A histidine at the end of a strand, just ahead of a loop with two consecutive glycines, is the landmark of this site on the target, a CheW-like domain-containing protein from Acidihalobacter. The binder was a helical minibinder of 94 residues. All structures and binding effects described here came from computation, not experiment.

Target sequence: MSAIEQRSPYDYLVQLERKCRVASPGLPVAEAQQQQWSGVLFNLAGYELVAPMSEVAEIGDMLPVARLPGVKPWVMGLANMRGNLVAIIDLRRYLFATDASATEAGRLLVIRHGGSLVGLRVDTVIGMRHFLETQRTGDTPSLPPPLEACVVEGFLDQGMVKPVFSIRRLVNDPAFQDAAL

Starting binder: SIEKKAKKLQKKYKISSIELITLKGNIIILYQAKKDGKYSDEEYEKIQDKIIEDFVVNRNENAKSYDDLSDDQKEQVEDLKELAKEIVEELEKN

Computed backbone of the complex, before any changes:
């Protein structure tokens, strides 16, 4: 049994989602569940974004990081996640090339990248969100170019579009694949 | 050199720098654990092989174990085992 299966982000998000359903009594779930798209709502550099739940292996607290020589500044180093070393990426620094540190420790979105797990450090994780497929739109808000490169769709929710941050686009970008100095 | 060999394998198999950094890190940590007496030579070799095999298995959506890998993918495993051997040899010089 792998360490990831013991603390899957799906189990955590299902428990959080069930808490929200109890707080909204009288909502039958059959129609919504059959048409739902699920994601993880998070904050990064003042932007609210949704990562597809299918692209997130785990959500966790920031881990202690051992720094590495000879890597780009946005590679924070390696962290021990239950016996496995995973690379920790400062997503704010990667996307915005900023030296400004957040005042919070941040949270980790753990993703799969090829043969490895990678922890993406984000500012906060707000929680799981469910959207109907009918809420999907290609009309995304104006975003800074590096962030815009990872966003091709969103979900219209109460008059506001929640941009979908594509983990797949992030890890397939040549800049992401070139972490060595 | 190790760096030249690693770059050749990255290009040959389209392995990202992040993937390679992580793989090297796990190889190095395992070697240090062996030096600290945590593993016998036999245990160490099995764990190192499994790290490398799982790395290649996880890169391929249609594989659930080493036995599911194609001959070309098994060649990737052998190439990475050779890289791991060179990394360990360099660590032994220190």
């Amino acid at each position: 049994m792998s360490a990831i299966e013991q603390r899957s982000p799906y189990d955590y998000l299902v428990q959080l989602e069930r808490k929200c359903r109890v707080a909204s009594p009288g909502l039958p779930v059959a129609e919504a569940q059959q048409q739902q798209w699920s994601g993880v709502l998070f904050n990064l550099a003042g932007y609210e974004l949704v990562a597809p739940m299918s692209e997130v292996a785990e959500i966790g607290d920031m881990l202690p990081v051992a720094r590495l020589p000879g890597v780009k500044p946005w590679v924070m180093g390696l962290a021990n996640m239950r016996g496995n070393l995973v690379a920790i990426i400062d997503l704010r620094r990667y996307l915005f090339a900023t030296d400004a540190s957040a005042t919070e420790a941040g949270r980790l979105l753990v993703i799969r990248h090829g043969g490895s797990l990678v922890g993406l450090r984000v500012d906060t994780v707000i929680g799981m969100r469910h959207f109907l497929e009918t809420q999907r739109t290609g009309d995304t808000p104006s975003l800074p170019p590096p962030l815009e490169a990872c966003v091709v769709e969103g979900f219209l929710d109460q008059g506001m579009v929640k941009p979908v941050f594509s983990i797949r686009r992030l890890v397939n970008d040549p800049a992401f694949q070139d972490a060595a100095l | 050199s190790i760096e030249k060999k690693a770059k050749k394998l990255q290009k040959k198999y389209k392995i990202s720098s992040i993937e390679l950094i992580t793989l090297k890190g796990n190889i190095i940590i395992l070697y240090q654990a062996k030096k600290d007496g945590k593993y016998s030579d036999e245990e160490y070799e099995k764990i190192q092989d499994k790290i490398i095999e799982d790395f290649v298995v996880n890169r391929n959506e249609n594989a659930k174990s080493y036995d599911d890998l194609s001959d070309d993918q098994k060649e990737q495993v052998e190439d990475l085992k050779e890289l791991a051997k060179e990394i360990v040899e360099e660590l032994e010089k220190n």

In the starting model, binder Ser16 and Ile18 lay against that histidine, target His113. The binder's second helix ran across the site, from Ser17 beside target Gln177 to Asn26 and Ile29 beside target Leu85. Its third helix brought Phe55, Asn58 and Arg59 up to the target's Gly114 and Gly115.

Each candidate was made from, and compared with, the reference, meaning the best design up to that point. Substitutions always refer to the binder.

## Candidate 1: E19K

E19K was predicted to bind far worse than the starting design. Binder Glu19 had rested on target Gly114 and hydrogen-bonded to the backbone of Gly115, whereas the lysine variant could not be placed reliably. A carboxylate can accept a hydrogen bond from a backbone NH and lysine's side chain cannot, which may account for the loss.

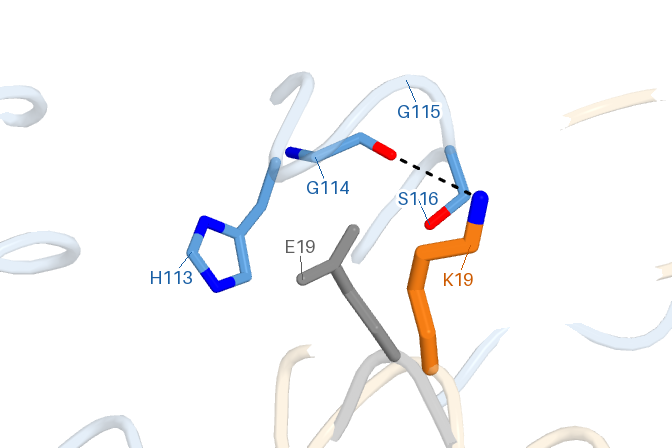
E19K beside target residues His113 to Ser116, with the old side chain in gray, the new one in orange and the target's residues in blue. Only one of the repeated predictions is pictured each time, with dashes for its possible hydrogen bonds; some don't hold up in repeat predictions, and the text doesn't count them.

## Candidate 2: S16D, E19D, N58Q

With S16D, E19D and N58Q, computed binding went down. Binder Asp16 hydrogen-bonded to target His113 and Gln177, and Asp19 to Ser116 and the Gly115 backbone. However, the shorter Asp19 no longer lay on Gly114, and Gln58 found no lasting partner. The binder shifted, gaining a salt bridge from its Lys7 to target Asp178 but losing the backbone-to-backbone bond between its Ser17 and target Gln177. The new polar contacts apparently did not make up for the original fit.

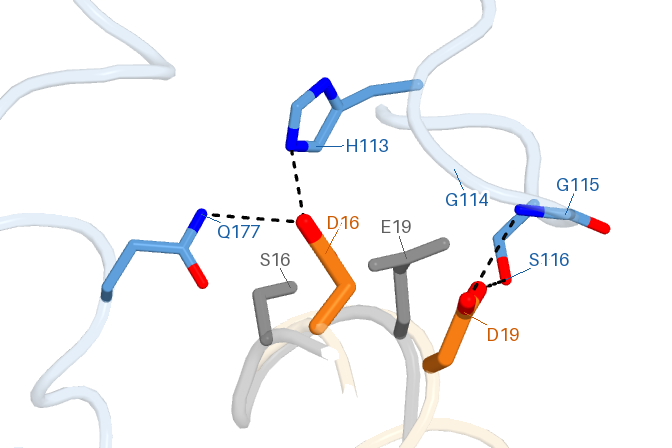
E19D and S16D, with target His113 to Ser116 and Gln177.

## Candidate 3: E19Y, G25S, N26T

The combination of E19Y, G25S and N26T was predicted to bind much worse, and it gave no dependable binding geometry. It replaced both Glu19 and Asn26, which had hydrogen-bonded to the target backbone at Gly115 and Leu85 respectively. It also added a side chain where Gly25 had grazed target Leu78 and Leu85. Any of these could have contributed.

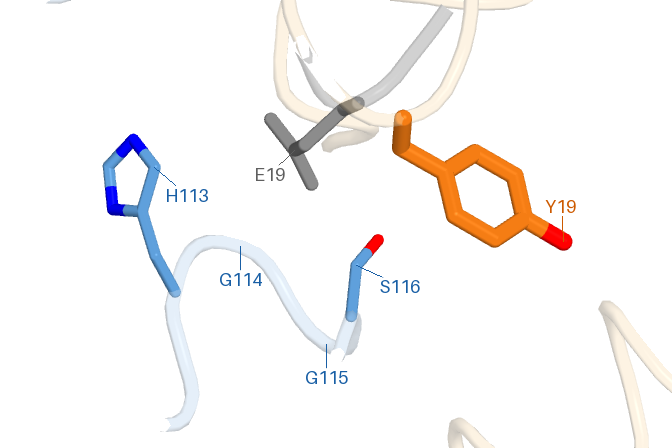
E19Y next to target His113, Gly114, Gly115 and Ser116.

## Candidate 4: S16I, E19I, R59P

S16I, E19I and R59P together sent computed binding sharply down. Binder Ile16 still touched target His113 and Gln177, and Ile19 lay on Ser116, but neither side chain could form its predecessor's hydrogen bond. Pro59 touched target Gly115, although proline generally sits poorly in a helix. The binder moved, and its Ser17 lost the backbone pairing with target Gln177.

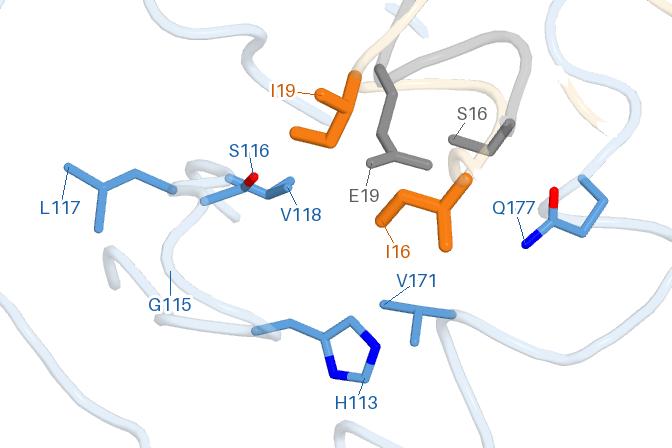
S16I and E19I among target residues including His113, Gly115, Ser116 and Gln177.

## Candidate 5: I18Q, F55Q, R59S

A candidate carrying I18Q, F55Q and R59S was predicted to bind far worse, with no trustworthy placement on the target. Binder Ile18 had nestled against target Trp74, His113 and Phe176, while Phe55 and Arg59 had covered the glycine loop. Putting a polar glutamine into that aromatic patch was plausibly costly, though its effect was not isolated.

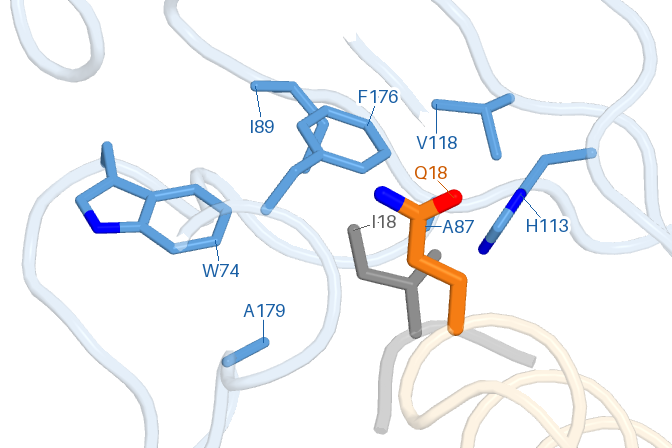
I18Q, with the variant laid onto the earlier design's pose, near target residues including Trp74, His113 and Phe176.

## Candidate 6: E3I, R59A, V77A

Computed binding went up with E3I, R59A and V77A. Binder Ala59 touched target Gly114 as arginine had, and positions 3 and 77 had no persistent target contact before or after. Alanine may have offered the same contact without having to immobilize a long side chain, but the contacts did not explain the gain. All three substitutions were carried into the new reference.

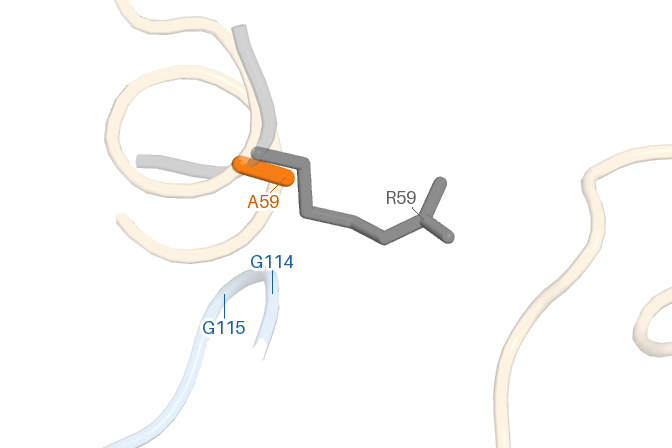
R59A beside target Gly114 and Gly115.

## Candidate 7: S17E, N26R, F55Y

S17E, N26R and F55Y gave a design predicted to bind worse than candidate 6. Binder Glu17 lay against target Ala179 and Ala180 without serine's hydrogen bonds to Gln177. Arg26 still touched target Leu85 but no longer bonded to its backbone, and Tyr55 stayed on Gly115. Contacts with target His113 and Gly114 also fell away. The missing hydrogen bonds were a likely part of the cost.

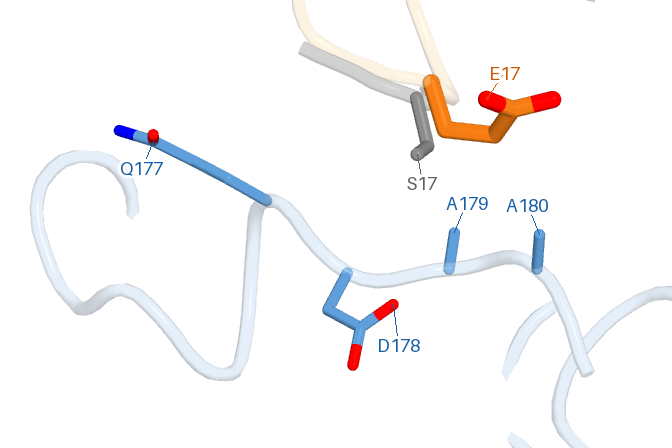
S17E alongside target Gln177 to Ala180.

## Candidate 8: A59L

On its own, A59L lowered computed binding greatly. Unlike alanine, Leu59 did not stay on target Gly114, and the binder moved. Its Ile21 reached target Val71 and Val75, but Ser16 lost its hydrogen bond to target His113 and Ile18 left Trp74. Size alone seems an unlikely cause, since arginine had fitted here. Leucine, which branches nearer the backbone, may have been harder to accommodate.

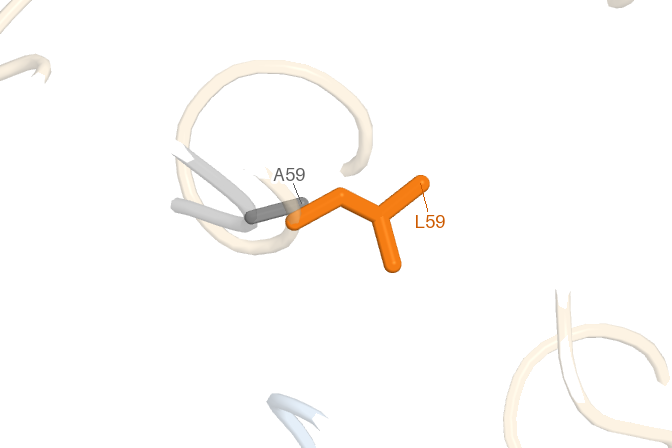
A59L, with the old binder laid onto the new pose and no target residue near enough to be drawn.

## Candidate 9: I51K

I51K was predicted to bind better. Binder Ile51, in the third helix, had made no sustained contact with the target, whereas lysine hydrogen-bonded to target Asn84. Its long side chain and terminal amine probably reached a polar partner that isoleucine could not use. This candidate became the reference.

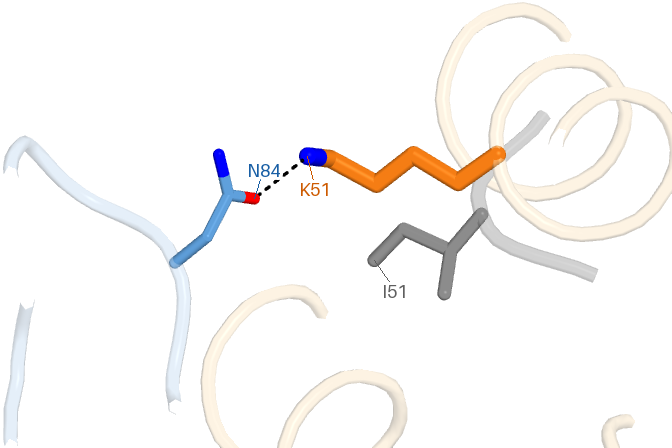
I51K with target Asn84.

## Candidate 10: S17G, I29A, Q76E

Adding S17G, I29A and Q76E raised computed binding. Binder Gly17 kept the backbone-to-backbone bond with target Gln177 while giving up serine's other contacts. Ala29 still touched target Leu85, and binder Ile21 gained contact with target Val71. Position 76 had no stable contact in either form. Smaller side chains may have let the second helix settle more favorably, but no single substitution could be credited. All three passed into the reference.

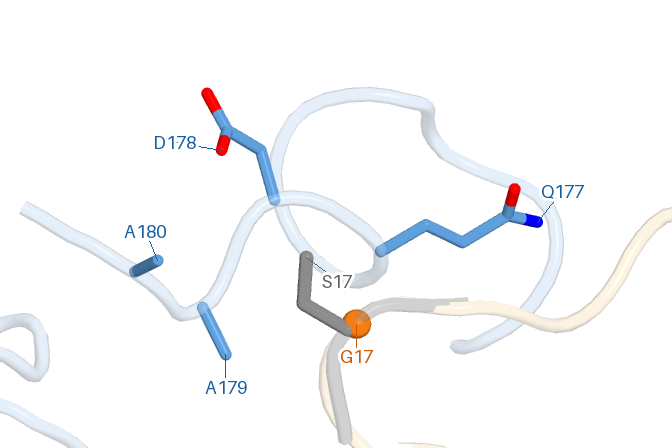
S17G next to target Gln177, Asp178, Ala179 and Ala180.

## Candidate 11: N26H

Compared with candidate 10, N26H was predicted to bind far worse. Histidine remained against target Leu85 but lacked asparagine's hydrogen bond to its backbone. Binder Ala29 also left Leu85, and Lys51 lost its bond to target Asn84. This suggested that the small amide had the reach and geometry to hold this part of the binder on the strand.

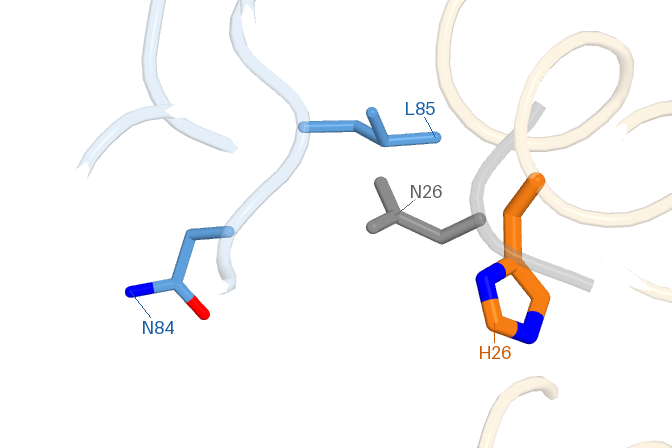
N26H beside target Asn84 and Leu85.

## Candidate 12: G25L

Computed binding dropped steeply with G25L. Where glycine had only brushed the target, leucine pressed against target Leu68 and Leu78. Along the same helix, however, binder Ile21, Thr22 and Ala29 lost their respective contacts with target Val71, Ser116 and Leu85. The added bulk probably propped the helix away from the surface, despite having hydrophobic neighbors.

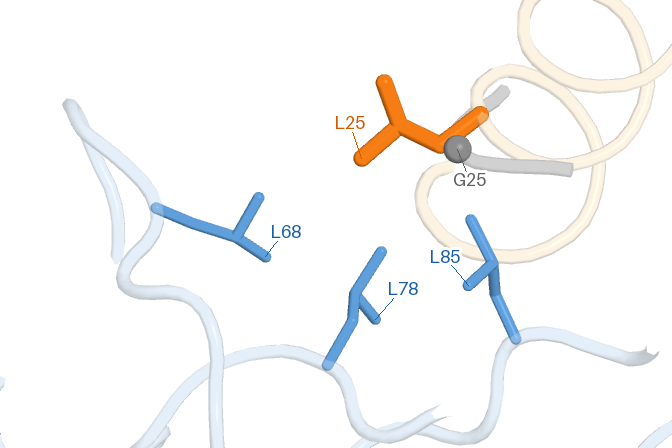
G25L among target Leu68, Leu78 and Leu85.

## Candidate 13: E19L

The E19L variant was predicted to bind much worse. Leucine touched target His113, as Glu19 did in this reference, but lost the Gly114 contact and the hydrogen bond to Gly115. Binder Ile18 exchanged target His113 for Ile89, and Thr22 left target Ser116. A nonpolar side chain presumably could not satisfy the loop's exposed backbone.

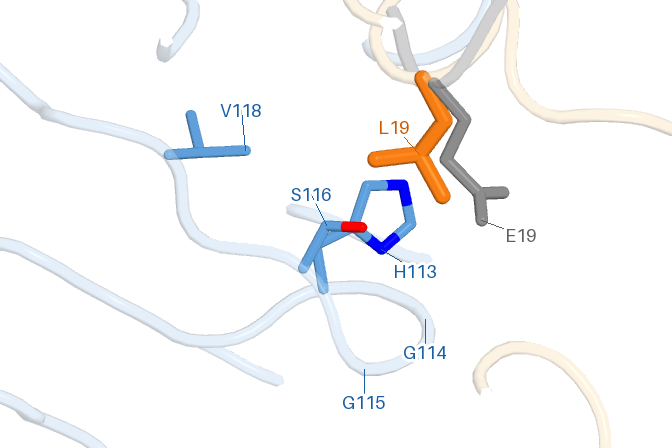
E19L with target His113 to Ser116 and Val118.

## Candidate 14: E19Y

E19Y, this time alone, brought computed binding far down. Tyrosine only skimmed target Ser116 and reproduced none of glutamate's contacts. Binder Ser16, Thr22 and Ala29 also came away from target Gln177, Ser116 and Leu85 respectively. A hydroxyl on a bulky ring was apparently no replacement for a carboxylate on a flexible chain.

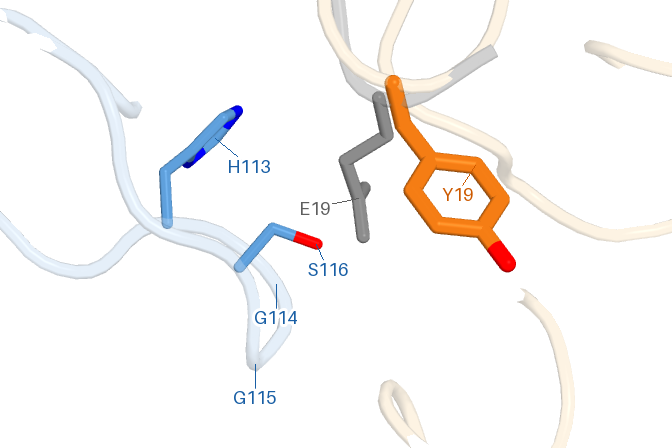
E19Y near target residues His113 to Ser116.

## Candidate 15: N26I, K51L, A59R

Together, N26I, K51L and A59R made a design predicted to bind far worse. Binder Ile26 and Leu51 lost the hydrogen bonds to target Leu85 and Asn84, and Arg59 made only glancing contact with the glycines. Binder Ile18 moved from target Trp74 toward Ile89 and Val118. As in candidate 2, a salt bridge from binder Lys7 to target Asp178 appeared, seemingly without offsetting the losses.

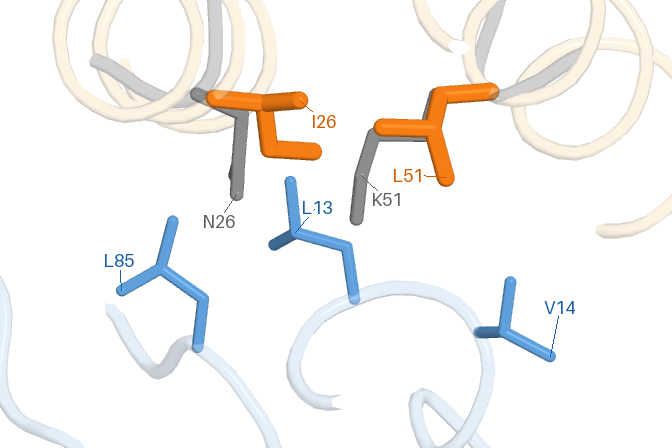
N26I and K51L, with the old binder laid onto the new pose and target Leu13, Val14 and Leu85 drawn.

## Candidate 16: F55E

F55E caused a large fall in computed binding. Glu55 still touched target Gly115, but binder Glu19 lost its hydrogen bond there and its contact with His113, while Thr22 left target Ser116. Phenylalanine may have helped position Glu19, or a second negative charge by the same loop may have repelled it.

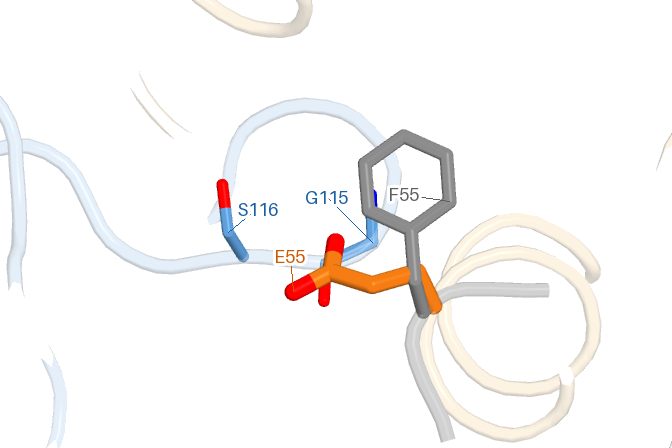
F55E beside target Gly115 and Ser116.

## Candidate 17: S16V, A29G, A59F

With S16V, A29G and A59F, the binder was predicted to bind much worse and had no reliable position on the target. Valine lacked the hydroxyl that had bonded to target His113, glycine removed the methyl beside Leu85, and phenylalanine put a large ring where alanine had met Gly114. Their separate effects could not be told apart.

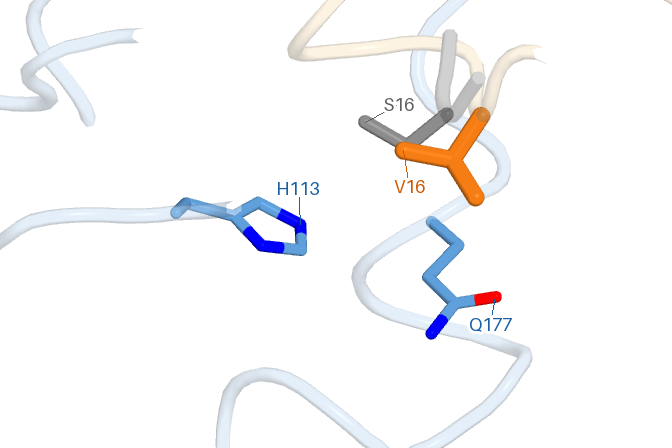
S16V with target His113 and Gln177.

## What the predictions favor

The best design overall was candidate 10, which carried E3I, S17G, I29A, I51K, R59A, Q76E and V77A. It was predicted to bind far better than the starting design, and its interface was modelled with confidence.

Final binder: SIIKKAKKLQKKYKISGIELITLKGNIIALYQAKKDGKYSDEEYEKIQDKKIEDFVVNANENAKSYDDLSDDQKEEAEDLKELAKEIVEELEKN

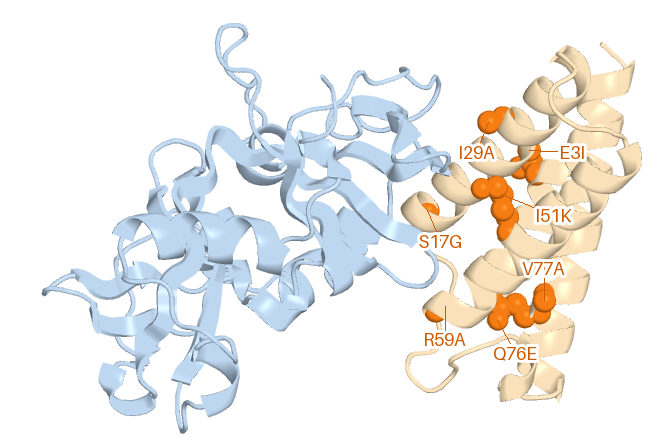
The whole final complex, with the target in pale blue, the binder in pale orange and the side chains that differ from the start as orange spheres.

The predictions favor a closely seated helix that hydrogen-bonds to the target's exposed backbone. Single substitutions gave the clearest support for glutamate at binder position 19, facing target Gly115, and asparagine at 26, facing Leu85. They also supported glycine at 25, alanine over leucine at 59, phenylalanine over glutamate at 55, and a lysine at 51 that reaches target Asn84.

Other preferences rest on combined substitutions and are less certain. These are serine at binder position 16 for target His113, a hydrophobic Ile18 against target Trp74 and Phe176, and small residues at 17 and 29 that preserve the backbone pairing with target Gln177 and the contact with Leu85.

The predictions argue against bulk at position 25, a second acid beside the glycine loop, and replacing the hydrogen-bonding side chains at 19 and 26. On this target, they favor a new contact when it leaves the existing hydrogen bonds to the backbone, and the seating of the helix, intact.